# Editing a minibinder against an S-layer homology protein

Our target was an S-layer homology domain-containing protein from Paenibacillus sp. N3.4, possibly just one domain of it. The site combined a helical surface with an adjoining loop, and offered aromatic, polar and charged side chains.

Target sequence: MMIIDEPSMVSDKPLPSFSDISEYWAEANIKQAVRARIVNGYPDGTFKPKATVTQAEFVVMLMNALKPQAEGNALTFTDSAKIGAWAQKSISQAVQAGLIHGYEDGSLRPDAEITPAEMAVVIAKALGQSDEANAAVSFADDRDIPAWAKGSVAFVQKKGIVQGKSNNIFAPQKHATRAEAVTVLLNMLAQMN

Starting minibinder, 63 residues in three helices: MKYPDLSEKEIAEFLEAFYHFLKREKDEEDALYLAGEMYLNQIVDDDDEYEYKLEQIKKVINQ

Predicted structure:
Amino acid sequence: MMIIDEPSMVSDKPLPSFSDISEYWAEANIKQAVRARIVNGYPDGTFKPKATVTQAEFVVMLMNALKPQAEGNALTFTDSAKIGAWAQKSISQAVQAGLIHGYEDGSLRPDAEITPAEMAVVIAKALGQSDEANAAVSFADDRDIPAWAKGSVAFVQKKGIVQGKSNNIFAPQKHATRAEAVTVLLNMLAQMN
Amino acid sequence: MKYPDLSEKEIAEFLEAFYHFLKREKDEEDALYLAGEMYLNQIVDDDDEYEYKLEQIKKVINQ
């Protein structure tokens, strides 16, 4: 038996259909993310594509997409006690891989809702991009992008990982949705070969 | 083939996720499935094993 069969490929079950993603812009990405076991959806047949995602949840989704083999070390954030056991492994792996470092005050803020700017930084690091703080971006709201994220946003825009909302808006500090999170993760995976 | 049961540590971690999400979701079944999404997907990659272990947790929550 070939072990190259991926676990998500051994299922003959139909892909889940979700009543709240029909004609939604991310429908195909959501179905693909479910097939890859990045996300599952809810038992009432919904995905909740507009629900927000926390820092800890995004890191778990990121690690489910990357499937790293390396173990991480014990976490030393000032708020490590707030990190649920369900996220500890994934967060420690992300720290070990250099994908997340926390905030300047030493906190991770695991229950804070992640932003598109924060996702861009994590994704750019996963793809090996170095910081380019002065890089230009072509979003209409470029001046709202924090300086610490500009290089990463420029990088992920150039790679086609993010394409903006209507009217070419990035919205760097709004709370990212589940649909946006799975979309950037699938686009990241596409860049990794 | 027979799937291994969740260990006592894994049950405790799954239940911690469940009660964490229950504070937010307010619906027990939604919280359970979100906890499965966030915790079980990290440790199983087979649909039948996933369902087996999810049923184990349902029994613990209900009794």

The structures and outcomes here were all computed, so no statement about affinity rests on an experiment. Each trial edited the binder and was compared with the working design, the best one up to that point.

## The surface around target W86

Trial 1, D30R+Q42H, greatly decreased predicted affinity. Binder D30 had formed a salt bridge with target K48, while binder Q42 hydrogen-bonded to target S90 and the W86 backbone. The variant had no reliable placement. Arginine facing lysine could be repulsive, but histidine may also have fitted badly. We kept the starting design.

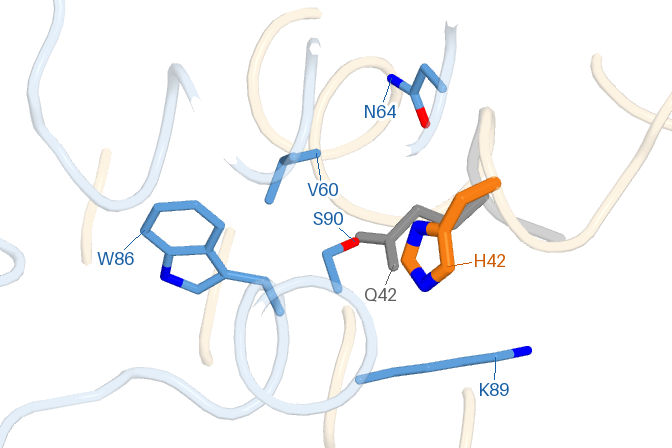
Q42H beside target V60, N64, W86 and S90, with the old side chain gray, the new one orange and target residues blue. In every panel, a dashed line is a polar contact in that particular model; the discussion ignores those that don't recur across predictions.

In trial 2, A17G+L34V gave a better predicted binder and became the working design. Glycine only grazed target W86, where alanine had packed. Valine, though shorter than leucine, settled against target Y42, which leucine had hardly reached. Perhaps the smaller residues let the helices sit differently, although neither edit can be credited alone.

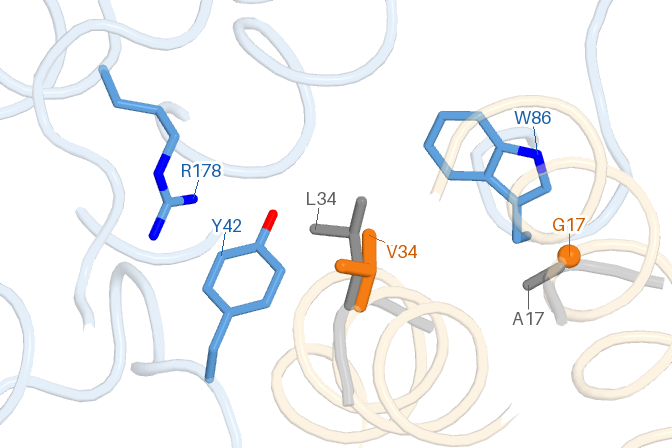
A17G and L34V with target Y42, W86 and R178.

Trial 3 brought F21Y+M38Q, and the predicted effect was strongly negative. Tyrosine kept the packing on target W86 and added a hydrogen bond to target E57. Glutamine still met target E57 and V60 but lost methionine's contact with W86. Adding two polar groups beside that ring may have cost more than the bond repaid. Neither edit was kept.

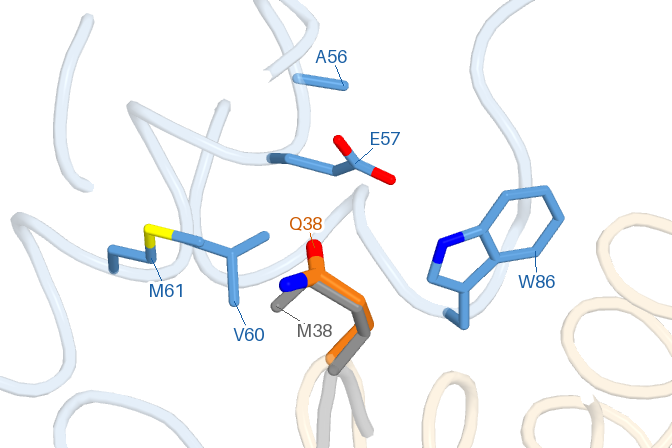
M38Q among target E57, V60, M61 and W86.

With E16D+Q42N, in trial 4, predicted affinity increased. Each side chain lost one carbon. Aspartate retained the hydrogen bond to the backbone of target A85. Asparagine gave up target V60 and W86, kept a bond to target S90 and gained one to target N64. Shorter polar side chains can be cheaper to immobilize, which may have helped. Both edits joined the working design.

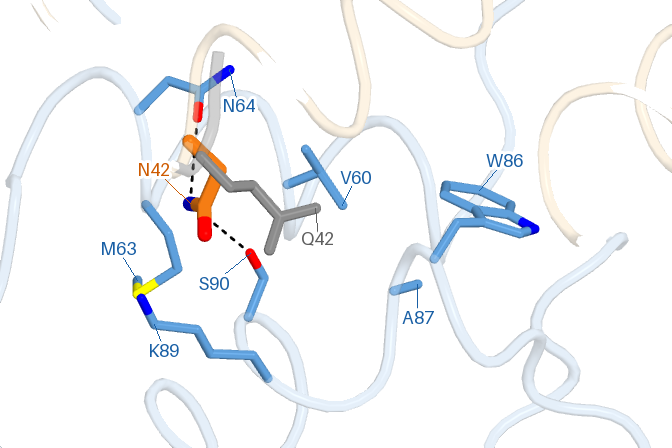
Q42N near target V60, N64, W86 and S90.

Trial 5, D16I+V34Y, produced a much poorer predicted binder. Isoleucine could not replace aspartate's hydrogen bond to target A85 and only brushed the surface. Tyrosine kept valine's contact with target Y42 and reached target E57 with a hydrogen bond. The lost bond or crowding by the ring could explain the result, and we dropped both edits.

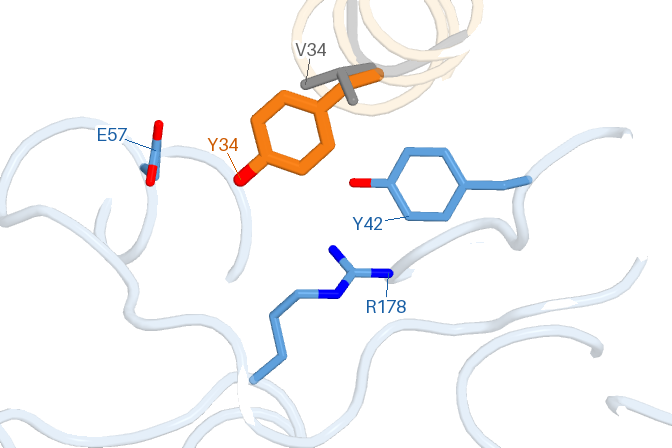
V34Y with target Y42, E57 and R178.

## The loop from target R37 to P43

Predicted affinity fell sharply in trial 6, with E37I+V44R, and the model could not place the binder with confidence. Binder E37 had packed on target V39 and N40, bonded to the N40 backbone and paired with target R178. Isoleucine could make neither polar interaction. The other edit put a positive charge where binder V44 had grazed target R37, so either could have hurt. The working design stayed.

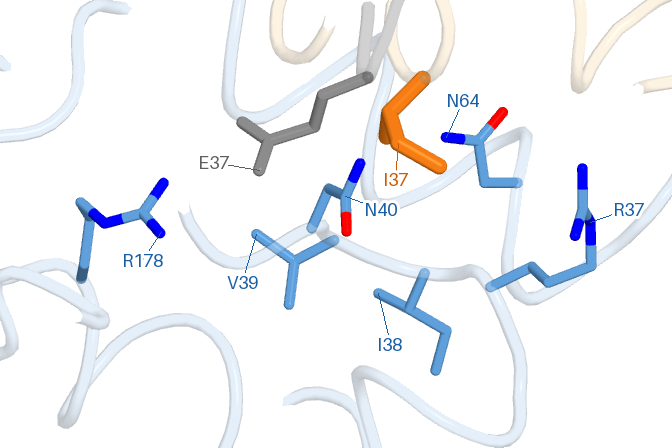
E37I beside target V39, N40 and R178.

For trial 7, E13D+Y50Q, the predicted effect was negative. Aspartate packed on target A85 as glutamate had. Glutamine traded tyrosine's hydrogen bond to target N40 for one to target R37, while binder N41 lost its packing and a hydrogen bond there. That exchange may have been unfavorable, and we did not keep the pair.

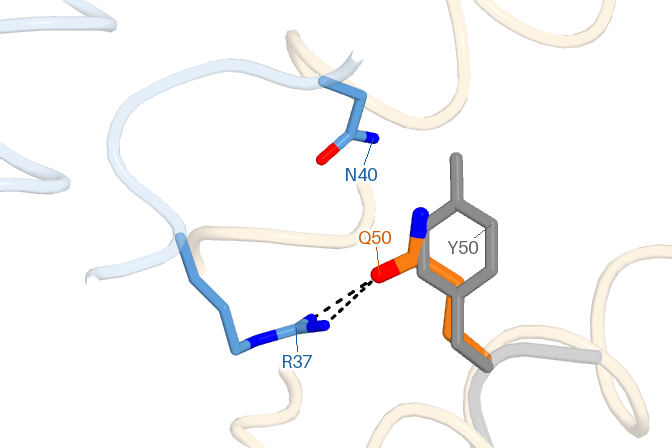
Y50Q with target R37 and N40.

Trial 8, Y33W+N41L, also decreased predicted affinity and was set aside. Tryptophan spread beyond tyrosine's contact with target P43 onto G41 and Y42. Leucine exchanged asparagine's hydrogen bonds to target R37 and N40 for packing on R37 and V39. Touching more of the loop was evidently not enough, though these contacts did not reveal which edit was costly.

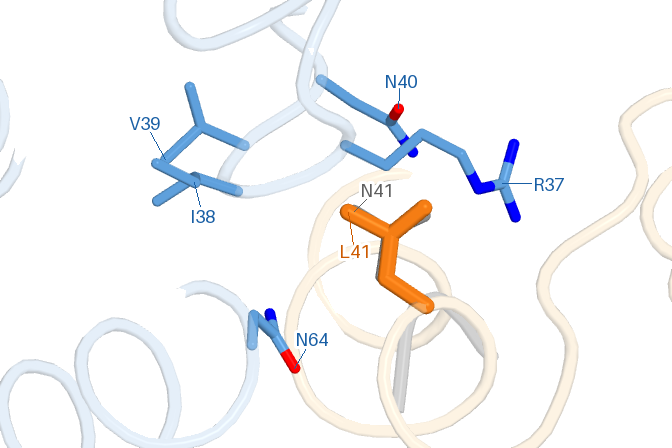
N41L near target R37, V39 and N40.

In trial 9, Y33M+E37K made a far poorer predicted binder, with no dependable docked structure. Methionine removed the ring that had rested on target P43. Lysine reversed the charge facing target R178, plausibly turning attraction into repulsion. As in trial 6, losing binder E37 coincided with a large loss, and the variant was discarded.

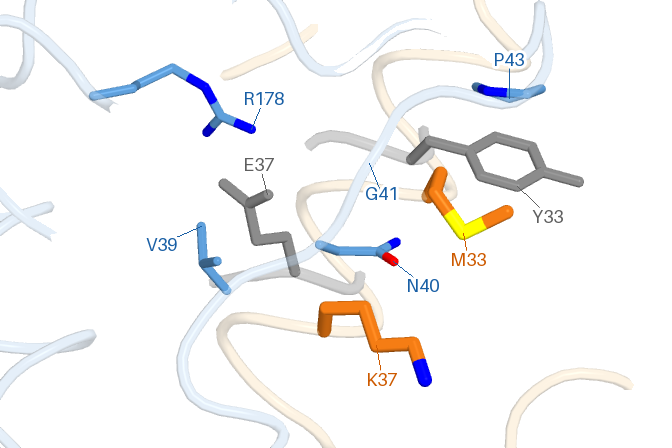
Y33M and E37K with target V39, N40, P43 and R178.

Trial 10 combined M38Q+N41L, and predicted affinity increased. Leucine again packed on target R37 and V39 in place of asparagine's hydrogen bonds. Glutamine lost target M61 but this time kept W86, along with E57 and V60. Elsewhere, binder E25 regained an earlier salt bridge to target K48, and the backbone of binder Y33 bonded to target N40. This became the working design.

Both edits had appeared in losing pairs. That suggested their earlier partners, F21Y and Y33W, had been the liabilities, or that these two worked particularly well together.

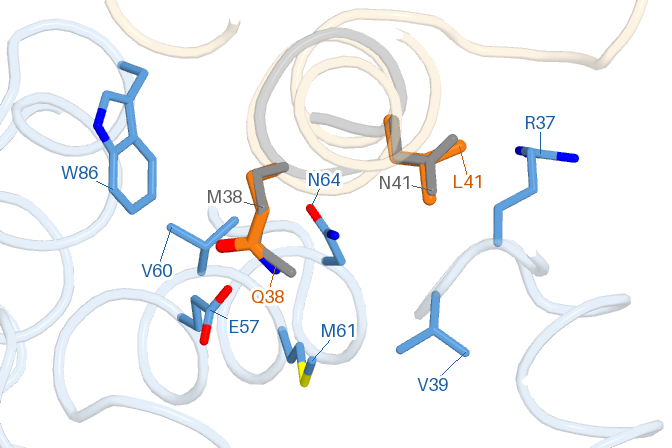
M38Q and N41L among target R37, V39, E57, V60 and W86.

## The flanking charges and aromatic contacts

The predicted effect of trial 11, F21V+D47I, was strongly negative, and no trustworthy complex emerged. Binder F21 had packed on target E57 and W86, and valine was probably too short to do so. Isoleucine also removed the charge that had paired binder D47 with target K13. We retained both original residues.

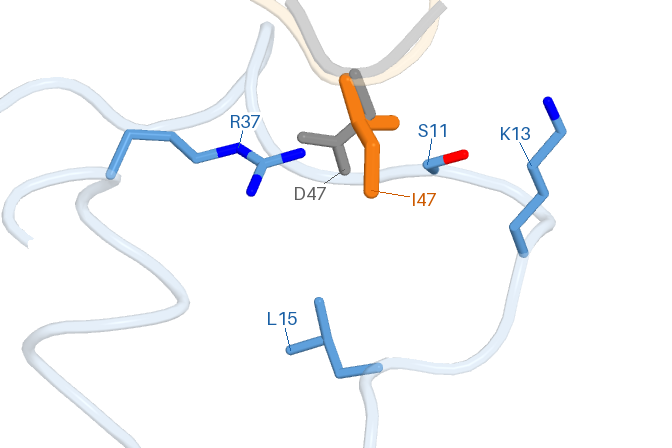
D47I near target K13, L15 and R37.

Trial 12, R24S+Y39F, decreased predicted affinity. Serine made no lasting contact where arginine had formed a salt bridge with target E57. Phenylalanine packed on target W86 just as tyrosine had. The missing bridge was the more obvious suspect, although the hydroxyl might also have mattered. Neither edit went forward.

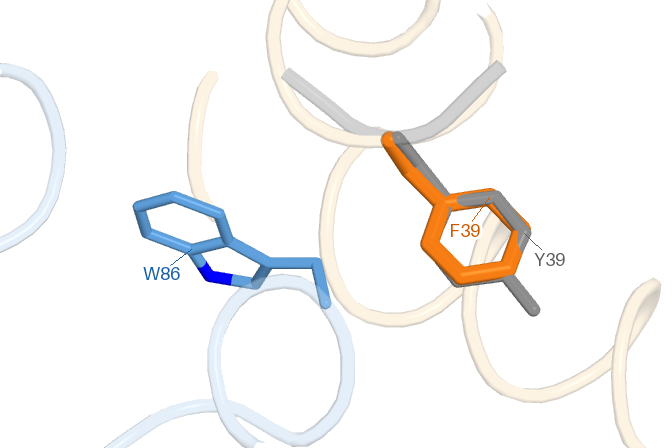
Y39F beside target W86.

R24K+Y33E, in trial 13, gave a poorer predicted binder and was also dropped. Lysine preserved the salt bridge to target E57. Glutamate still touched target P43 and added a hydrogen bond to N40, but binder E29 lost its contact with P43. Aromatic rings stack well on proline, so glutamate may have been an inadequate cover, or lysine an imperfect substitute for arginine.

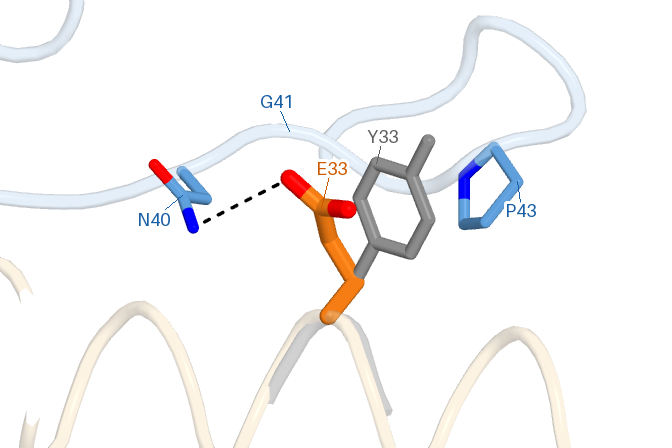
Y33E with target N40, G41 and P43.

In trial 14, E25L+Y50H lowered predicted affinity greatly and left the binder's position uncertain. Binder E25 had hydrogen-bonded to target Y42 and paired with target K48, and leucine could do neither. Histidine may also have been too short for tyrosine's bond to target N40. The working design was unchanged.

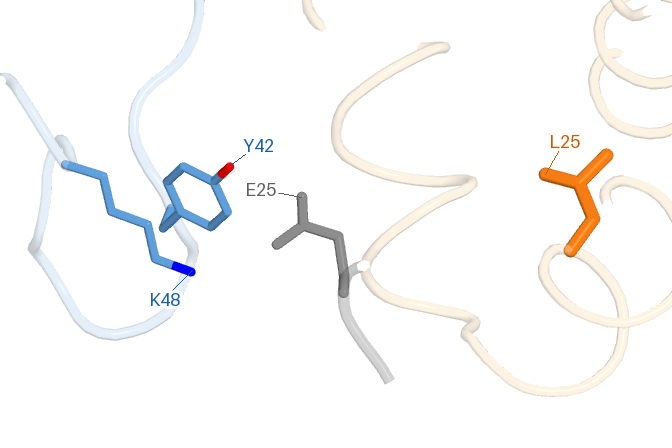
E25L near target Y42 and K48, with the variant superimposed on the earlier design's pose.

## The edge at target P43

Trial 15, E29R+Y33F, had a large negative predicted effect. Both new side chains still packed on target P43, but the binder's backbone at position 33 lost its hydrogen bond to target N40. Since phenylalanine has the same backbone as tyrosine, this suggested a small shift in position. The contacts did little to explain so large a loss, and we kept neither edit.

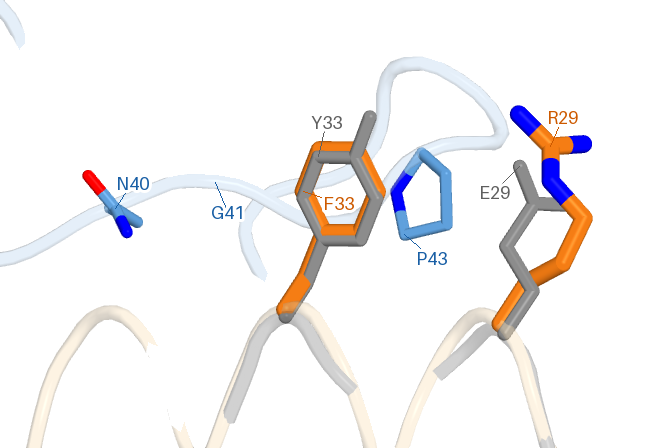
E29R and Y33F with target N40, G41 and P43.

With E29Y+Y33F, trial 16, predicted affinity decreased relative to the working design, though less severely. Tyrosine at 29 scarcely reached target P43. Phenylalanine again packed there without the bond to target N40, and the backbone of binder N42 lost a bond to target N64. Because these two trials differed only at 29, arginine appeared less suitable there than tyrosine. This pair was dropped too.

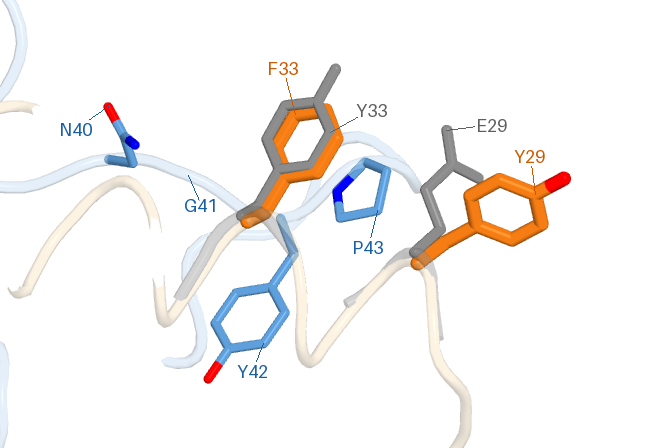
E29Y and Y33F with target N40, Y42 and P43.

## The middle of the binder's second helix

Trial 17, E37H+Y39K, yielded a much poorer predicted binder that could not be docked convincingly. Histidine removed the negative charge opposite target R178, while lysine replaced the ring that had packed on target W86. Either loss was a plausible cause, and the working design stood.

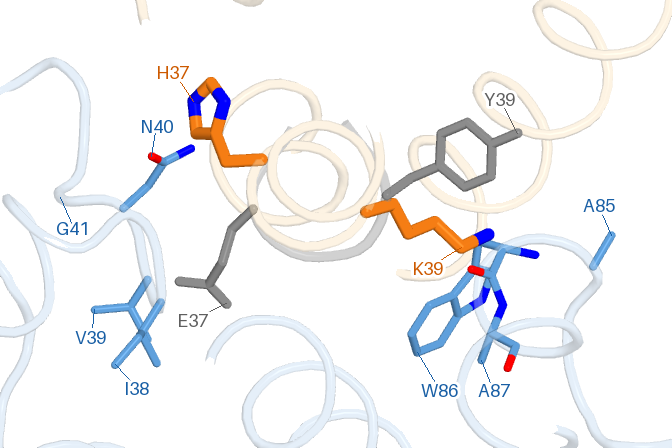
E37H and Y39K near target V39, N40 and W86, with the variant superimposed on the earlier design's pose.

## What this target wants from a binder

The best design was the one from trial 10, carrying E16D+A17G+L34V+M38Q+N41L+Q42N. It was a far better predicted binder than the start, with a confidently modelled interface.

Final sequence: MKYPDLSEKEIAEFLDGFYHFLKREKDEEDALYVAGEQYLLNIVDDDDEYEYKLEQIKKVINQ

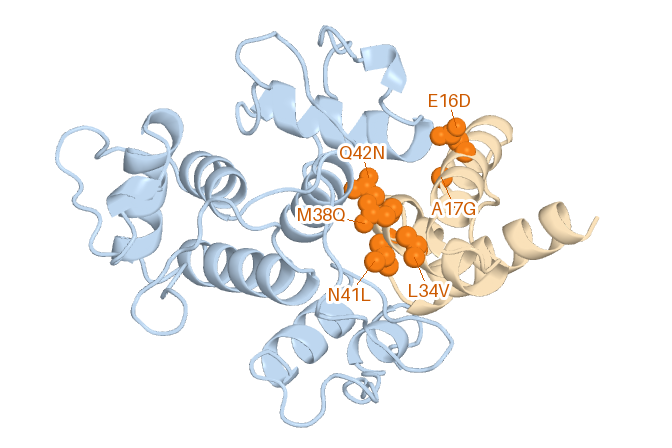
The whole final complex, with the target pale blue, the binder pale orange and side chains that differ from the start as orange spheres.

Edits came in pairs, so preferences at single positions remain inferences. The predictions favored a glutamate at binder position 37, bonded to the target's N40 backbone and paired with R178. Every variant that replaced it lost a reliable pose. They also favored keeping the surrounding charge pairs: binder E25 and D30 with target K48, binder R24 with target E57, and binder D47 with target K13.

Target W86 was best served by binder H20, F21 and Y39, with Q38 alongside. Along the target's loop, the predictions favored binder Y33 and E29 on P43, a compact V34 on Y42, L41 on R37 and V39, and Y50 bonded to N40. Small residues suited binder positions 16, 17 and 42, with aspartate reaching the target's A85 backbone, glycine near W86 and asparagine beside N64.

The predictions argued against putting positive charges opposite the target's lysines and arginines, replacing paired acids with hydrophobic residues, or giving up the rings around target W86. Extra bulk or a new hydrogen bond did not guarantee higher predicted affinity. The favored edits kept side chains about the same size or made them smaller, and left the charged and aromatic residues largely in place.